Side-chain changes in a minibinder against a Pseudomonas DUF1652 protein

The surface covered by the binder combined a helical stretch near the target's N terminus, rich in aliphatic and aromatic side chains, with a neighbouring strand and several charged residues. The target was a DUF1652 domain-containing protein from Pseudomonas, and the binder was a helical minibinder of 94 residues. All structures and outcomes described here were predicted by computation, and none was measured in an experiment.

Target sequence: MTLYVELASAFNTLKGGFEPLRCVISTRDQRAYDVEVFSRSGQSVLNRPIARTELLDAAMLEAFILDSRSRIERDADETPYWTIPS

Starting binder sequence: SEKEKEKFLIFNLVRINRMAENLKAEGVPKKVADKVASAMLEFFEKLADGKPPSMSELMEKFRKAAKEEGVSPKEFMKLVKKELKKMKEEAENQ

This is the structural model for those sequences.
């Protein structure tokens, strides 16, 4: 159950990293996860993969979230106030 | 096997995340959606352990979560049943 517990924790960190925006996680092969974030209006503002090994590495996951936030802030019509500051 | 149980739980973790986010997109408060996700995880953990979980107990947890947060149980349960149907169809058509 260790991998399951680690992934559950990582998914929570990932979703929390994009609050208040919705974050949907999907996968085709369980080796990589597609992270999709939606604006308050429901527009897709990020759709980006993360490898499972990166998702499970705290430093890599933090880097993914911060880089993704920057992309959203640069490319979206809205600048979200992230619930969990950087 | 333990490996198969783990794959089952991880697969459903992804689907439960999607269900919870779909509920939020329909206007369900985060607190209610989170309680739904937690109840679903427990349900599938019991299934993986070979302990027959109760669907009626699961539905009652959903109703209680909605009631506690002032959400209309009728409309909420319609959304929940819709999402559960999607999950069942995905499992059957995989």

In the starting design, the binder's first helix supplied most of the interface. Its L9, I10, L13 and V14 covered a patch formed by target L3, Y4, L7, A8 and F11, while its E6 and N17 made hydrogen bonds to the target backbone. From the second helix, E45 reached target Y4 and K30 reached target E19. Each mutant was built on the best design so far and compared with it.

The first mutant combined N to I at position 17, E to W at position 21 and A to H at position 25, and computed binding went down sharply. Binder N17 had hydrogen-bonded to the backbone of target I25, while binder E21 and A25 had rested on the target strand from R22 to V24. The mutant could not be placed reliably. Isoleucine cannot make that side-chain bond, and the two rings may have crowded the strand, but these effects were not separated.

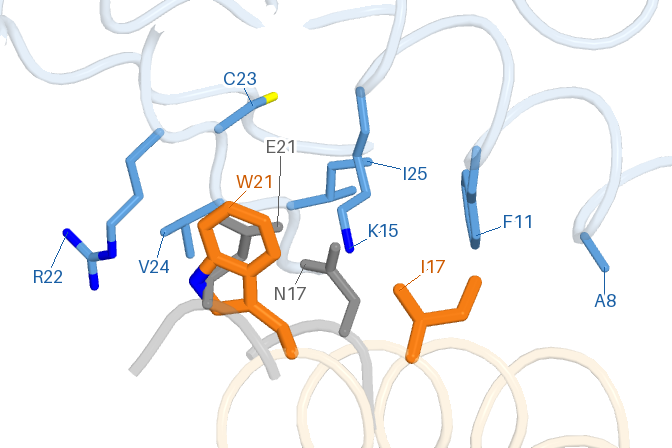
E to W at position 21 and N to I at position 17, with old side chains gray, new ones orange and target residues, including F11, K15 and R22 to I25, blue. Dashes in these pictures mark polar contacts in a single prediction; some don't hold up in repeat predictions, and the text doesn't count them.

Changing E to A at position 42 and S to D at position 72 left predicted affinity essentially unchanged, so the starting design was kept. Neither site, one in the second helix and one in a loop, touched the target consistently before or after.

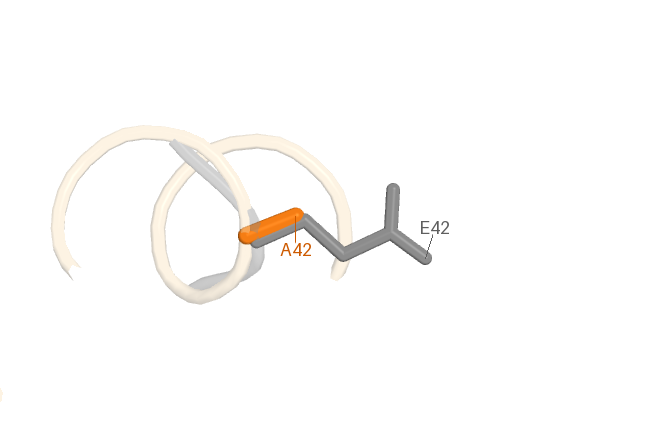
E to A at position 42, with no target residue near enough to be drawn.

For L to F at position 9 with K to R at position 30, the predicted effect was strongly negative. Binder F9 still lay against target Y4, and binder R30 kept the salt bridge to target E19. However, binder E6 lost its hydrogen bonds to the backbone of target L3 and Y4, binder I10 left target Y4, and binder K7, I10 and F11 met target Q30. The pattern suggested that the first helix had shifted, perhaps to accommodate the ring.

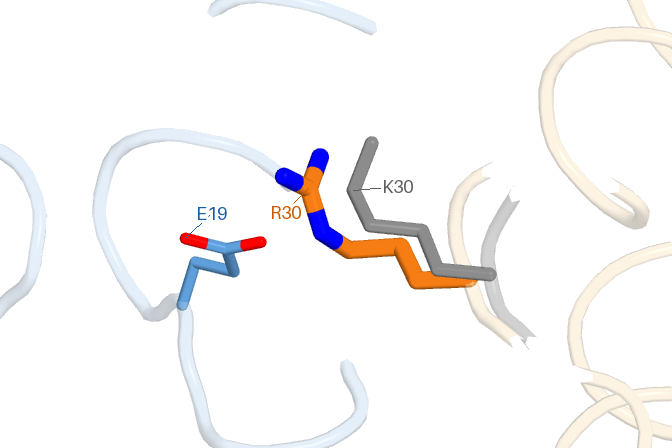
K to R at position 30, beside target E19.

The mutant with V to I at position 14 and K to E at position 30 was expected to reduce affinity greatly. Binder V14 had fitted against target F11, S26 and T27, where a larger side chain may have lacked room, and the new glutamate would have faced the like charge of target E19. No dependable binding geometry emerged to support either explanation.

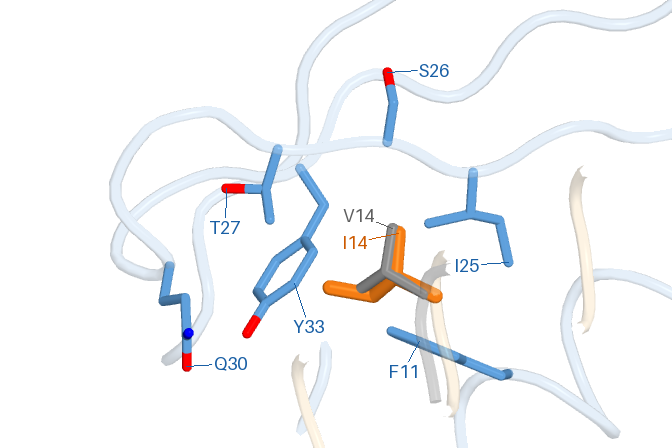
V to I at position 14, among target F11, S26, T27 and Y33.

Together, I to K at position 10 and E to M at position 45 were predicted to destabilize the complex severely. Binder I10 had covered target L3, Y4 and L7, a nonpolar setting poorly suited to a charge, and methionine could not replace the hydrogen bond from binder E45 to target Y4. Either change could have mattered, as the mutant's placement was uncertain.

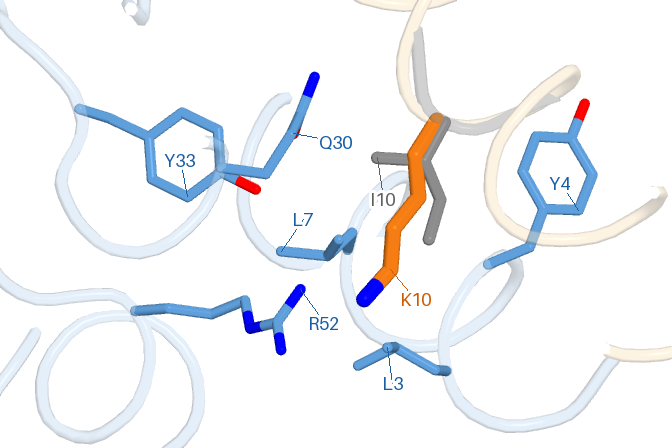
I to K at position 10, laid onto the earlier design's pose, near target L3, Y4 and L7.

With E to Y at position 6, N to S at position 17 and K to Y at position 30, computed binding fell steeply. The original residues had bonded to the backbone of target L3, Y4 and I25 and paired with target E19. Replacing polar anchors all along the interface plausibly explained why no convincing arrangement of the complex was found.

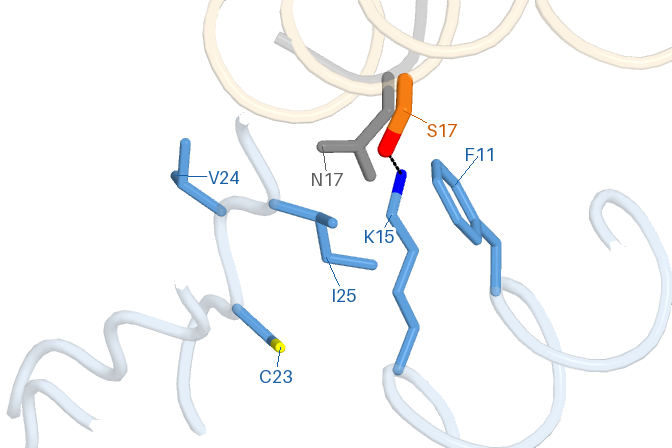
N to S at position 17, near target F11, K15 and I25.

The pair I to T at position 10 and N to D at position 17 had a large negative predicted effect. Binder T10 still touched target L3, Y4 and L7 and added a hydrogen bond to target Q30. Binder D17 exchanged the backbone bond at target I25 for a salt bridge with target K15. Meanwhile, binder E6 and L13 lost their hold on target Y4, and binder K24 came close to the like charge of target K15. The new polar contacts apparently did not repay a looser fit on the nonpolar patch.

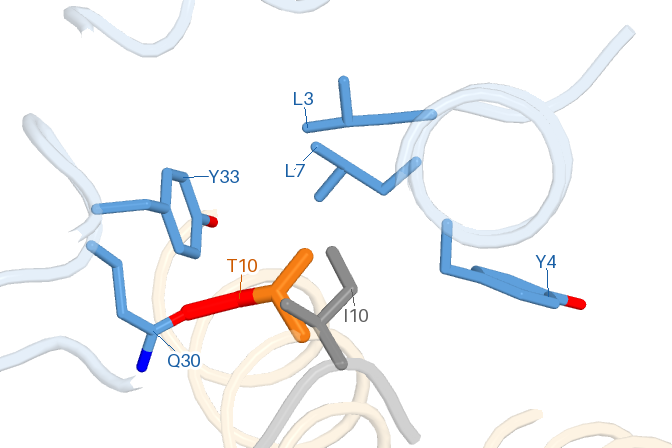
I to T at position 10, with target L3, Y4, L7 and Q30.

Changing A to G at position 25 and L to H at position 79 was expected to enhance affinity, and this mutant became the best design so far. Binder A25 had leaned on target R22, which glycine only grazed, while position 79 in the fourth helix made no lasting target contact. Binder N17 now met target F11, and binder E21 formed a salt bridge with target K15. Removing a methyl group may have let the first helix settle differently, although neither change was tested alone.

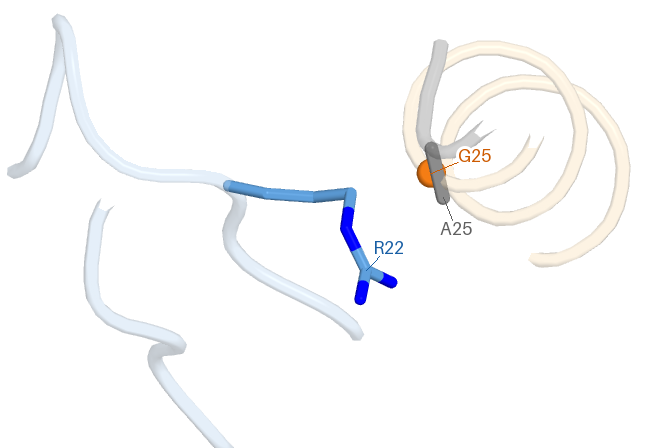
A to G at position 25, beside target R22.

On that background, E to Q at position 21 with E to A at position 42 lowered computed binding. Binder Q21 stayed against target K15, R22 and C23 but lost the salt bridge and the contact with target V24, and binder N17 parted from target F11. Position 42 remained outside the interface, making the glutamine the likelier cause in this setting.

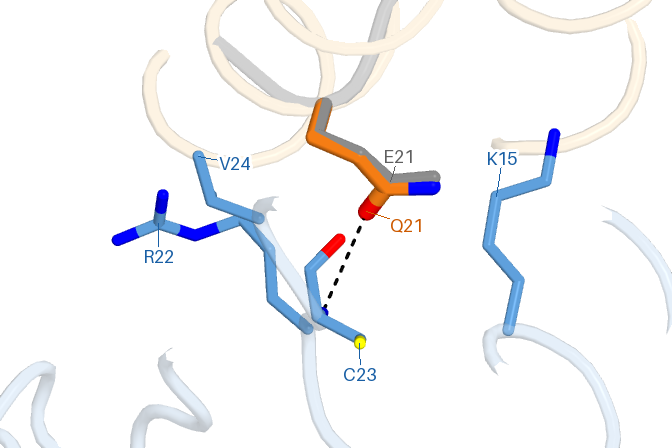
E to Q at position 21, with target K15, R22, C23 and V24.

The combination of E to A at position 60, S to N at position 72 and F to H at position 76 was predicted to destabilize the complex markedly. None of these residues engaged the target, so direct contacts did not explain the result. Binder N17 moved from target F11 and K15 back to target I25, and binder E21 no longer lay against target K15. Losing phenylalanine from the fourth helix might have disturbed the binder's own packing.

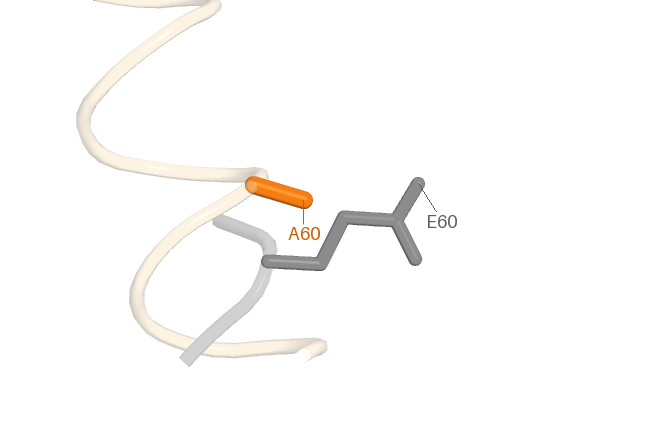
E to A at position 60, with no target residue within drawing range.

After K to F at position 24 and E to R at position 45, computed binding stayed about level, and neither change was kept. Binder F24 lay against target R22, which lysine had scarcely reached, and binder E6 and L9 gained contacts at the target's N terminus. Against this, binder R45 lacked the hydrogen bond to target Y4, and binder K30 lost its salt bridge to target E19. Gains and losses may have cancelled.

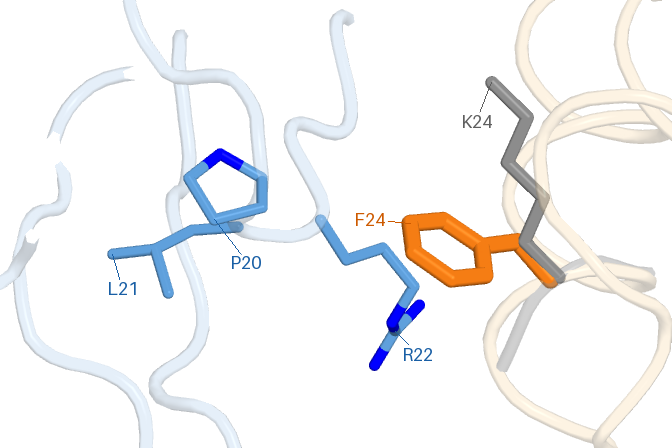
K to F at position 24, near target P20, L21 and R22.

Introducing L to I at position 13 and L to Y at position 41 was expected to reduce affinity substantially. Binder L13 had sat among target Y4, L7, A8 and F11, whereas binder L41 had only brushed target Y4. The mutant had no well-defined bound position. Branching nearer the backbone may have spoiled the fit at position 13, or the added tyrosine may have crowded target Y4.

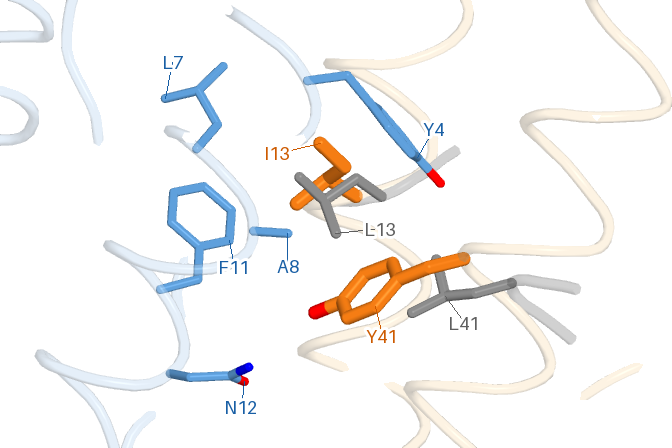
L to I at position 13 and L to Y at position 41, with target Y4, L7, A8 and F11.

When E to Q at position 21 was paired with A to L at position 37, the predicted effect was positive, and both changes were carried forward. Binder Q21 again gave up the salt bridge while remaining on target K15, R22 and C23. Binder L37, in the second helix, lightly touched target K15, which alanine had not. Since the same glutamine had appeared in a poorer mutant, the leucine probably made the difference, though its slight contact hardly explained why.

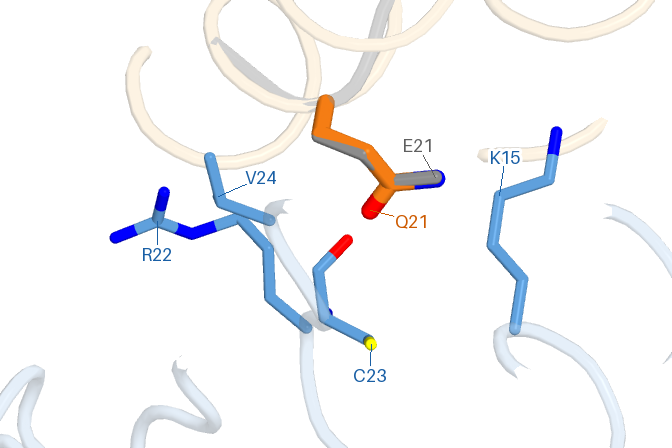
E to Q at position 21, alongside target K15 and R22 to V24.

The changes I to S at position 16, L to V at position 47 and E to K at position 89 were together predicted to stabilize the complex, giving a new best design so far. They lay in the first, second and fourth helices, and none held a target contact before or after. The contacts offered no explanation for the gain.

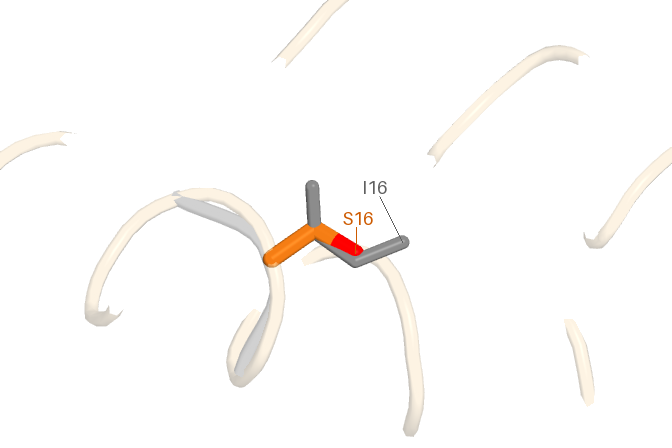
I to S at position 16, with no target residue close enough to show.

Reverting Q to E at position 21, together with M to F at position 87, had a roughly neutral predicted effect and was not retained. Binder E21 touched target K15, R22 and C23 as glutamine had, without recovering the salt bridge. Position 87 stayed off the interface, and binder L9 lost contact with target M1. Charge at position 21 seemed to matter little in this background.

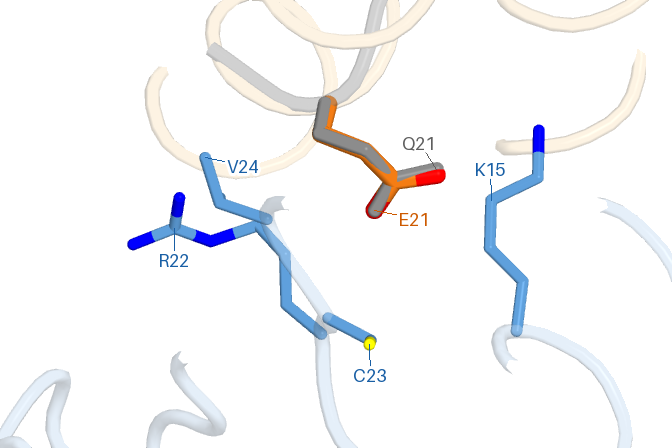
Q to E at position 21, near target K15, R22, C23 and V24.

With E to G at position 6 and Q to M at position 21, computed binding went down by a wide margin. Binder E6 had hydrogen-bonded to the backbone of target M1, L3 and Y4. A carboxylate suits the exposed amide groups at the start of a helix, and glycine offers no substitute. That loss was a plausible cause, but the complex could not be modelled with confidence, and methionine beside target K15 and R22 may have contributed.

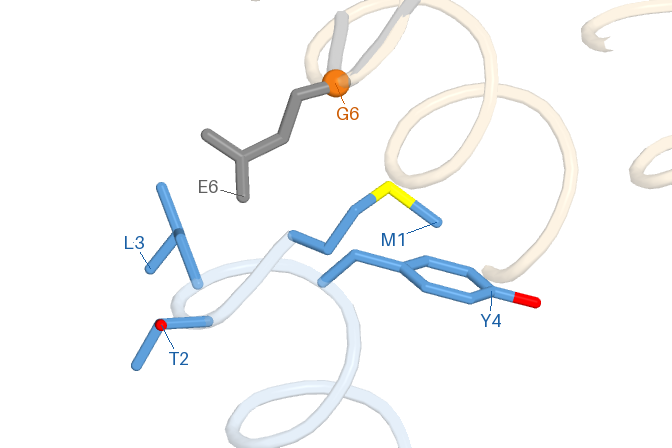
E to G at position 6, laid onto the earlier design's pose, with target M1, T2, L3 and Y4.

The best design overall therefore carried S16, Q21, G25, L37, V47, H79 and K89. Its computed binding was far better than that of the starting design, and its interface was predicted with confidence.

Final binder sequence: SEKEKEKFLIFNLVRSNRMAQNLKGEGVPKKVADKVLSAMLEFFEKVADGKPPSMSELMEKFRKAAKEEGVSPKEFMKHVKKELKKMKKEAENQ

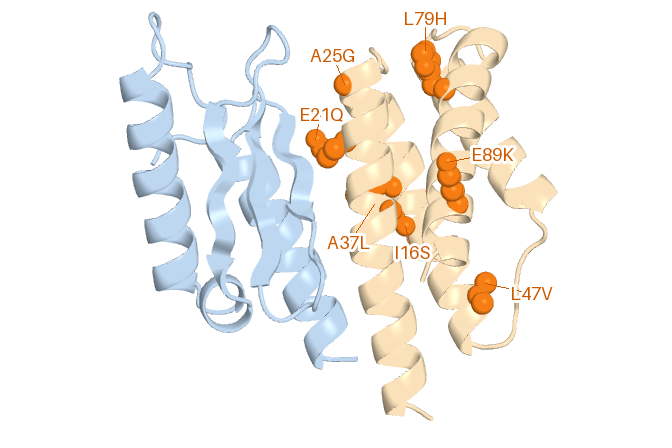
The whole final complex, with the target pale blue, the binder pale orange and side chains that differ from the start shown as orange spheres.

For this target, the predictions favored a binder helix presenting aliphatic L9, I10, L13 and V14 to the patch around target Y4, L7 and F11. Polar binder residues flanked that row: E6 on the target's N-terminal backbone, E45 on target Y4, N17 between target F11 and K15, and K30 beside target E19. Along the target strand, binder R18 rested on target V24, position 21 accepted glutamine or glutamate depending on background, and the improved designs had glycine at position 25.

The predictions disfavored mutants that placed polar residues at binder position 10, enlarged or reshaped positions 9, 13 or 14, or replaced E6, N17 or K30, although each such change was tried only in combination. On the whole, they favored preserving the nonpolar row and its polar anchors while adjusting the edge of the interface and the helices behind it.